The target is a protein of the pyridoxamine 5'-phosphate oxidase family, or possibly one domain of it. The site is a patch of β-strands with a helix and short loops alongside, and the binder is a nanobody. All structures and binding effects here are computed, and none has been measured.

Target sequence: MTTTPMPVLEELSAAEALRLMAGVPVGRVVFTEGALPAIRPVHFVLDDGGIVFRIVGAQRLADGLHNTVVAFQTDEYQADRGDGWTVTATGHATRITDQDEIARLARQLPLPWSDRGHMFRIEPELVTGRRLTR

Starting nanobody: QVQLVESGGGLVQAGGSLRLSCAASGFTFSNRAMYWYRQAPGKEREWVAAIGVLGIRTRYADSVKGRFTISRDNAKNTVYLQMNSLKPEDTAVYYCNVPDYYGGILGPSYWGQGTQVTVSA

In silico complex, binder last:
Amino acid sequence: MTTTPMPVLEELSAAEALRLMAGVPVGRVVFTEGALPAIRPVHFVLDDGGIVFRIVGAQRLADGLHNTVVAFQTDEYQADRGDGWTVTATGHATRITDQDEIARLARQLPLPWSDRGHMFRIEPELVTGRRLTR
Amino acid sequence: QVQLVESGGGLVQAGGSLRLSCAASGFTFSNRAMYWYRQAPGKEREWVAAIGVLGIRTRYADSVKGRFTISRDNAKNTVYLQMNSLKPEDTAVYYCNVPDYYGGILGPSYWGQGTQVTVSA
Repeated sequence: MTTTPMPVLEELSAAEALRLMAGVPVGRVVFTEGALPAIRPVHFVLDDGGIVFRIVGAQRLADGLHNTVVAFQTDEYQADRGDGWTVTATGHATRITDQDEIARLARQLPLPWSDRGHMFRIEPELVTGRRLTR
Repeated sequence: QVQLVESGGGLVQAGGSLRLSCAASGFTFSNRAMYWYRQAPGKEREWVAAIGVLGIRTRYADSVKGRFTISRDNAKNTVYLQMNSLKPEDTAVYYCNVPDYYGGILGPSYWGQGTQVTVSA
């Protein structure tokens, strides 16, 4: 039976963290819903430094999320190699309501736009990340 | 402890320019977005400008777009506001700001002492 060395954990610069985030298609929006923590996996893109995603839900979800502080997490980890990374951005989520901007951004996201979808931008106001290496 | 110290304010005639600085300490400056606000006498504090963590994305209030430029120098832990084509309506105390997210709650929690900008007609 072989053993795998323990990974070494290093902090990422904000620049490297955002670069790594841009290389994956799915992240997790972390927010408060009804006084409870909620996590939603979403497809996203980076646009002009902001994190743009679509979330499906009732209008009350969109209203409660608008102009609130949320976290957004992405990662990639290869357990067999013992390496990977995680990145978290914290900042305000705001609903995108301009129809020209919605149309432009919707083409970059993989699912068709629906009338129950709400498009949001998270401003990365605090960016942290860590890399695991063997 | 977080400290933000603004400087560079003063009295200037309409049409003139000023450059504000904000020296930051007590936190990791390079992974935080930074903000400028202003407050005129008898008015609520209002947002003026924001700069992202990499110094690339900038945003401005409509009232200052095209006249003000926010920038940052992460090696010096300093954020700047270049103010051109100043108007009497720009008269205010200017504050820099970094939001506090400790505990998962809140709007802005760290403010400097401010620097007075006075624009005479």

Numbering runs sequentially along each chain, without an antibody numbering scheme. At the start, N31 and A33 in the binder's CDR1 pair backbone to backbone with target V127 and E125, and binder Y35 hydrogen-bonds to E125. CDR2 lies against the helix and nearby acidic loop residues, while CDR3 reaches over the strands. Each variant is built on the working design, the best so far, and compared with it.

## Variant 1: L54V/R57M/Y101F

Binder L54 rests on target A14, A15 and L18, and binder R57 forms salt bridges with D48 and E123. Binder Y101 lies against target V69, T90, E125 and L126, hydrogen-bonding to E125. The bottom line is much poorer predicted binding, with no reliable placement on the target. A shorter side chain, a lost charge and a lost hydroxyl could each contribute, and this variant cannot separate them.

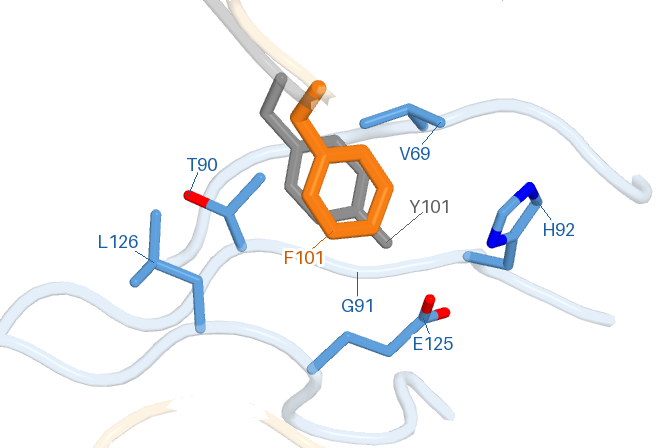
Y101F near target V69, T90, E125 and L126, with the old side chain gray, the new one orange and target residues blue. Throughout, dashed lines are the polar contacts of just the one model drawn; the discussion ignores those that don't recur across predictions.

## Variant 2: R32G

Binder R32 leans on target L126, between the CDR1 residues that pair with the target's backbone. After R32G, the binder is predicted to bind far more loosely and finds no convincing pose. Glycine removes the cover over L126 and probably loosens a stretch that must stay extended to pair.

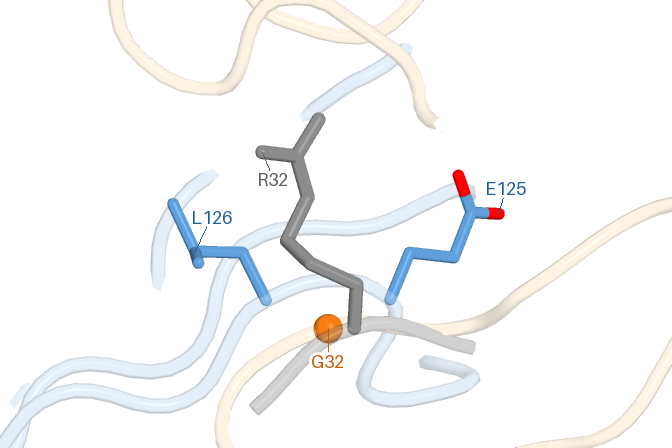
R32G beside target E125 and L126.

## Variant 3: V53G

Binder V53 touches target A14 and V127, bridging helix and strand. The V53G variant's predicted affinity sinks far below the working design's, and its docking is uncertain. I suspect valine fills a small hydrophobic gap that glycine leaves empty.

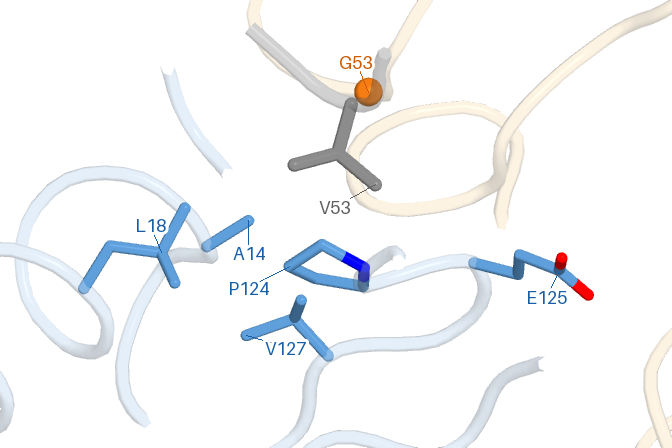
V53G, with the variant laid onto the earlier design's pose, near target A14, L18 and V127.

## Variant 4: R32K/R57S

The binder's R32 covers target L126, and its R57 pairs with D48 and E123. This variant is expected to bind much worse, and no dependable complex emerges. Lysine keeps the charge at 32, whereas serine at 57 has neither the charge nor the reach for salt bridges. That makes R57S my main suspect, though it is not isolated.

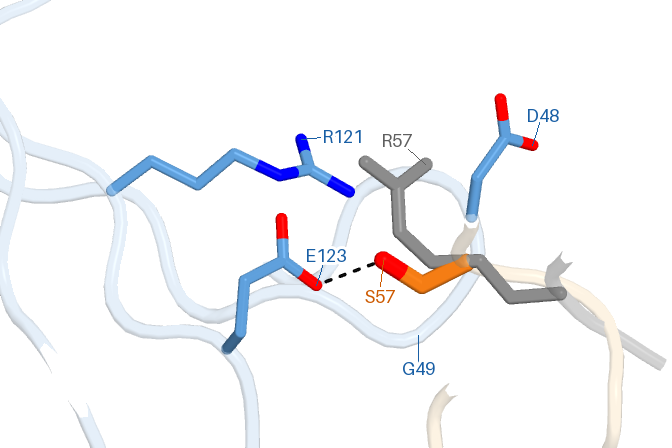
R57S near target D48, R121 and E123.

## Variant 5: L54S/R57K

These swaps replace the binder's leucine against the target helix and its arginine between D48 and E123. Predicted affinity declines sharply, again without a trustworthy pose. Serine is a poor partner for a nonpolar helix face, and lysine may not span the acids as a guanidinium does. Either could be responsible.

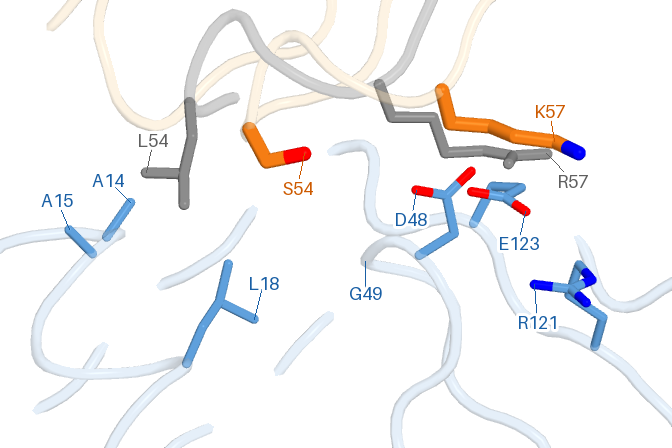
L54S/R57K near target A14, A15, L18, D48 and E123.

## Variant 6: P99K

Binder P99, early in CDR3, makes no lasting contact with the target. The modelled interaction benefits greatly from P99K, and this becomes the working design. Lysine makes no lasting contact either, so contacts do not explain the gain. Removing proline may free the loop, or the positive charge may suit nearby target E125.

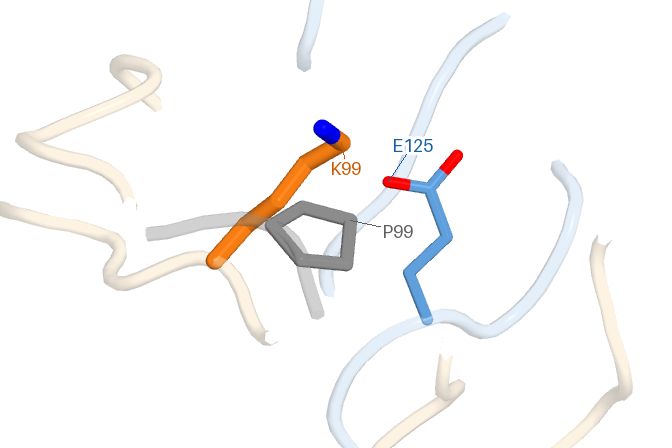
P99K with target E125.

## Variant 7: Y101F/G104I

Binder Y101 lies on the strands with its hydroxyl on target E125, while binder G104 only grazes V69, V70, A71 and T90. The net result is improved predicted binding, and both swaps carry forward.

F101 keeps the tyrosine's packing without the hydrogen bond. I104 now settles against target V30, F31, T32, V70 and A71. Burying that largely nonpolar surface is the likely benefit, though the swaps are not separated. Phenylalanine is evidently acceptable here, which turns suspicion in variant 1 toward the CDR2 swaps.

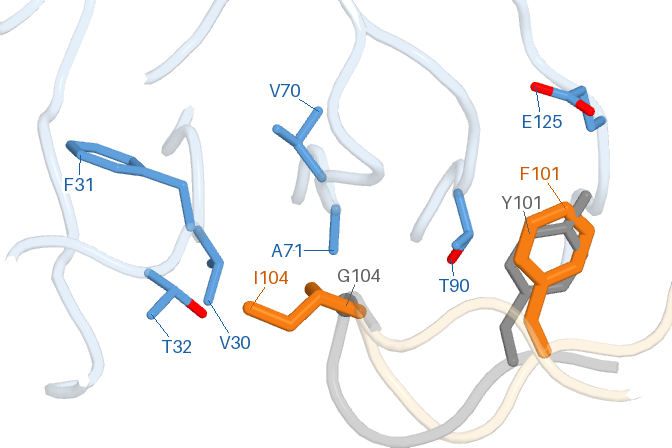
Y101F/G104I with target V30, F31, T32, V70, A71, T90 and E125.

## Variant 8: S30G/R32Y/Y102R

Binder S30 brushes target A14, binder R32 rests on L126, and binder Y102 has no consistent partner. After these swaps the binder is predicted to bind tighter, and the working design takes all three.

Y32 still covers L126, G30 still brushes A14, and R102 stays unengaged. Binder N31 loses a hydrogen bond to the V127 backbone but keeps its main-chain pairing. An aromatic ring may suit the leucine better than arginine does, but no single swap can be credited.

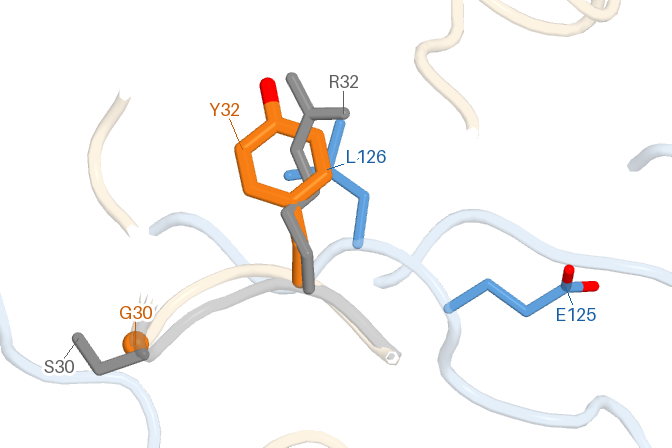
S30G/R32Y near target E125 and L126.

## Variant 9: K99P/I104G

Both swaps restore starting residues. Binder K99 by now just grazes target E125, and binder I104 sits on the patch around V30 and A71. Predicted affinity falls well below the working design's. P99 grazes E125 too, but G104 leaves its patch, and binder V53 loses target A14. This fits the earlier gains at 99 and 104 without saying which matters more.

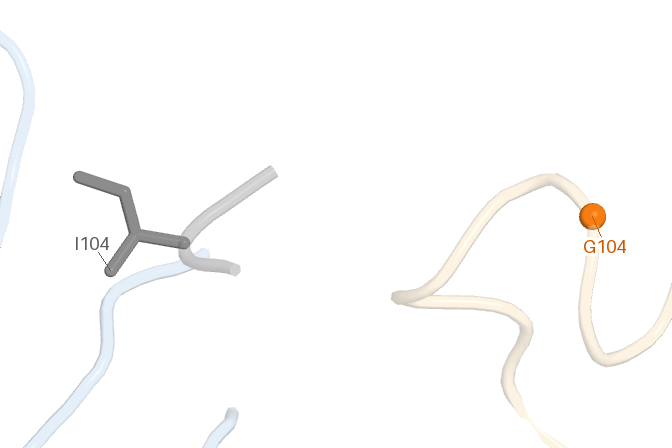
I104G, with the old binder laid onto the new pose and no target residue close enough to draw.

## Variant 10: G52S/G107L

Neither binder glycine, G52 in CDR2 or G107 in CDR3, holds a steady contact with the target. This variant is computed to bind much worse. S52 skims target E123 and L107 finds no partner, while binder V53 comes off A14 and V127 and binder R57 loses its packing on E123. The harm looks indirect, perhaps through a change in loop shape.

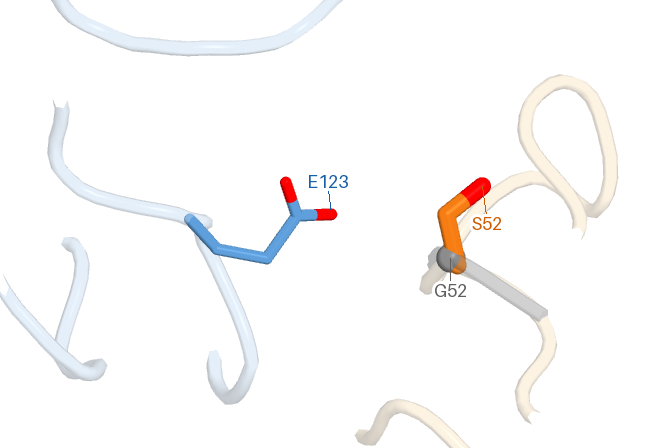
G52S, from the double swap, beside target E123.

## Variant 11: G52S

Here binder G52, which has no regular target partner, changes alone. Predicted affinity holds about steady, and the working design keeps its glycine. S52 again skims target E123, and the V53 contact with A14 and the R57 packing on E123 again go, at little apparent cost. The previous drop therefore points to G107L, alone or together with serine.

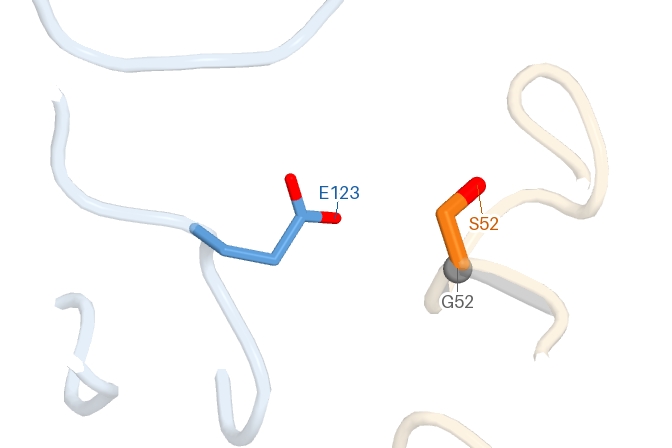
G52S alone, beside target E123.

## Variant 12: R57E/F101H/G103S

Binder R57 pairs with target D48 and E123, binder F101 covers V69, T90, E125 and L126, and binder G103 lightly touches T90. The predicted interaction suffers badly, with no credible pose. Glutamate should be repelled by the acids that arginine engaged, and histidine is more polar than the ring it replaces. Serine may add to the trouble, but the shares are unknown.

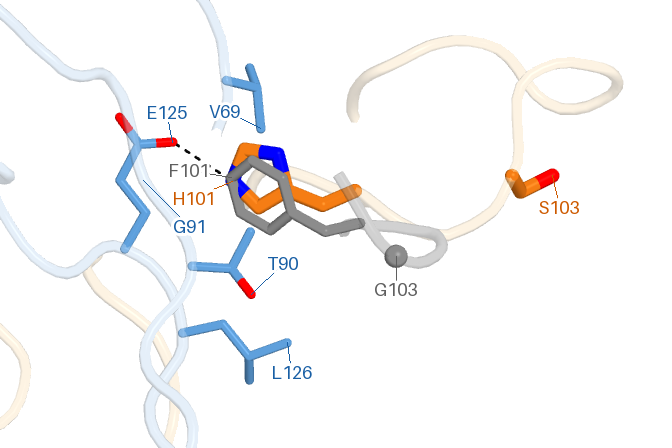
F101H/G103S near target V69, T90, E125 and L126.

## Variant 13: R59N/F101M

Binder R59 sits at the fringe of target E123, and binder F101 lies flat on the strands. The upshot is much poorer predicted binding.

M101 keeps the ring's partners and adds target G91. Binder R102 reaches L126 and N31 regains its hydrogen bond to V127, but N59 leaves E123 and I104 loses V70. A flexible chain may replace a ring poorly, or the charge at 59 may matter more than its light contact suggests.

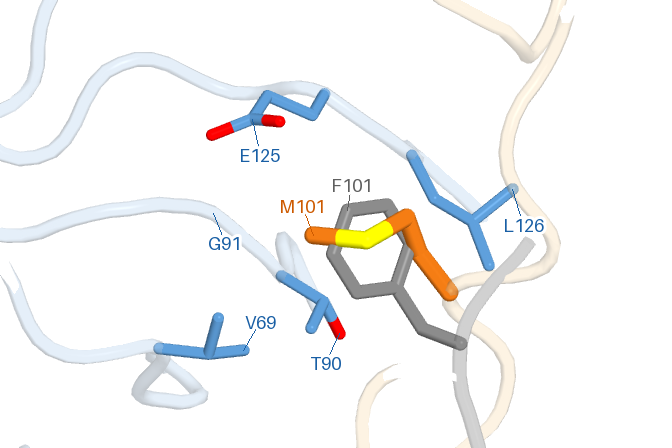
F101M against target V69, T90, G91, E125 and L126.

## Variant 14: L54Y/G103H

Binder L54 fits against target A14, A15 and L18, and binder G103 grazes T90. After these swaps, the binder is expected to bind far more loosely.

Y54 hydrogen-bonds to the A14 backbone and spreads onto target G49, P124 and V127, and binder N31 gains hydrogen bonds. Yet R57 loses its salt bridge to D48, V53 shifts from A14 to P124, I104 loses V30, and H103 engages nothing. The added bulk at either position may displace the binder, trading good contacts for poorer ones.

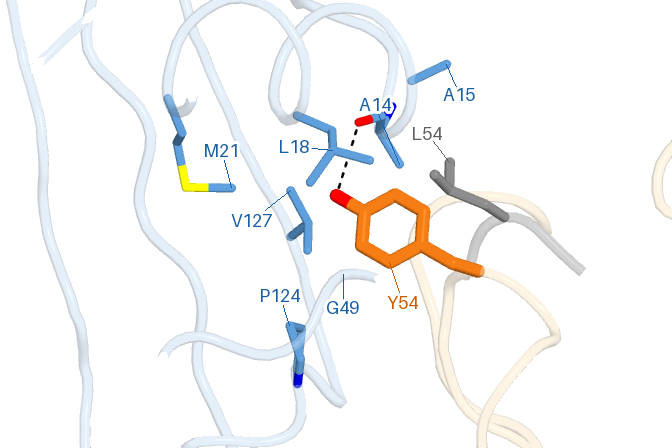
L54Y among target A14, A15, L18, G49, P124 and V127.

## Variant 15: N31T/V53M/D100L

Binder N31 pairs with target V127, binder V53 sits between A14 and V127, and binder D100 just reaches L126. Predicted affinity drops far below the working design's, and no pose is reliable. Methionine may overfill the valine's space and threonine may disturb the pairing, though D100L cannot be excluded.

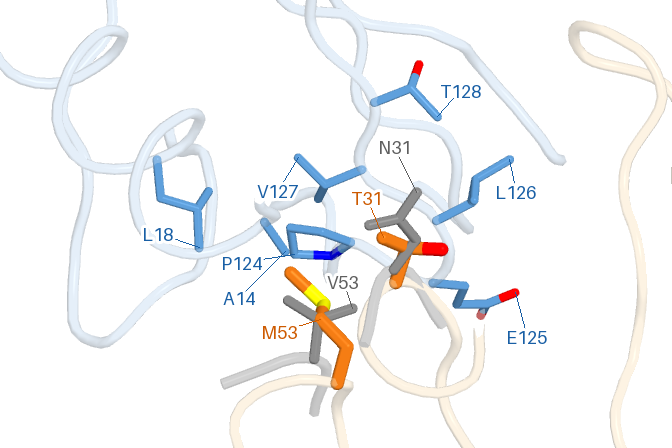
N31T/V53M near target A14, L18, L126 and V127.

## The best design and what the target favors

The best design is variant 8, carrying S30G/R32Y/P99K/Y101F/Y102R/G104I. It is predicted to bind far better than the start, with a confidently modelled interface.

Final nanobody: QVQLVESGGGLVQAGGSLRLSCAASGFTFGNYAMYWYRQAPGKEREWVAAIGVLGIRTRYADSVKGRFTISRDNAKNTVYLQMNSLKPEDTAVYYCNVKDFRGIILGPSYWGQGTQVTVSA

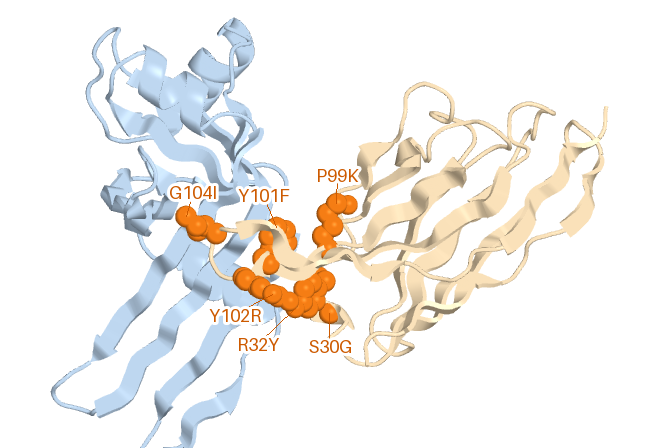
The final complex, with the target pale blue, the binder pale orange and side chains that differ from the start as orange spheres.

The predictions favor a CDR1 that pairs with target E125 and V127 through binder A33 and N31, with Y35 hydrogen-bonding to E125 and a large side chain at 32 over L126. In CDR2 they favor valine at 53 and leucine at 54 against the helix, and arginine at 57 for target D48 and E123. Every variant changing these CDR2 residues scores far worse in prediction, although only V53G is tested alone.

In CDR3, the predictions favor lysine over proline at 99, phenylalanine or tyrosine at 101, and isoleucine at 104 for the patch around target V30 and A71. They argue against glycine at 32 or 53 and, less directly, against an acid at 57 or larger residues replacing glycines 103 and 107. Added contacts are not enough when they displace the ones that already hold the interface.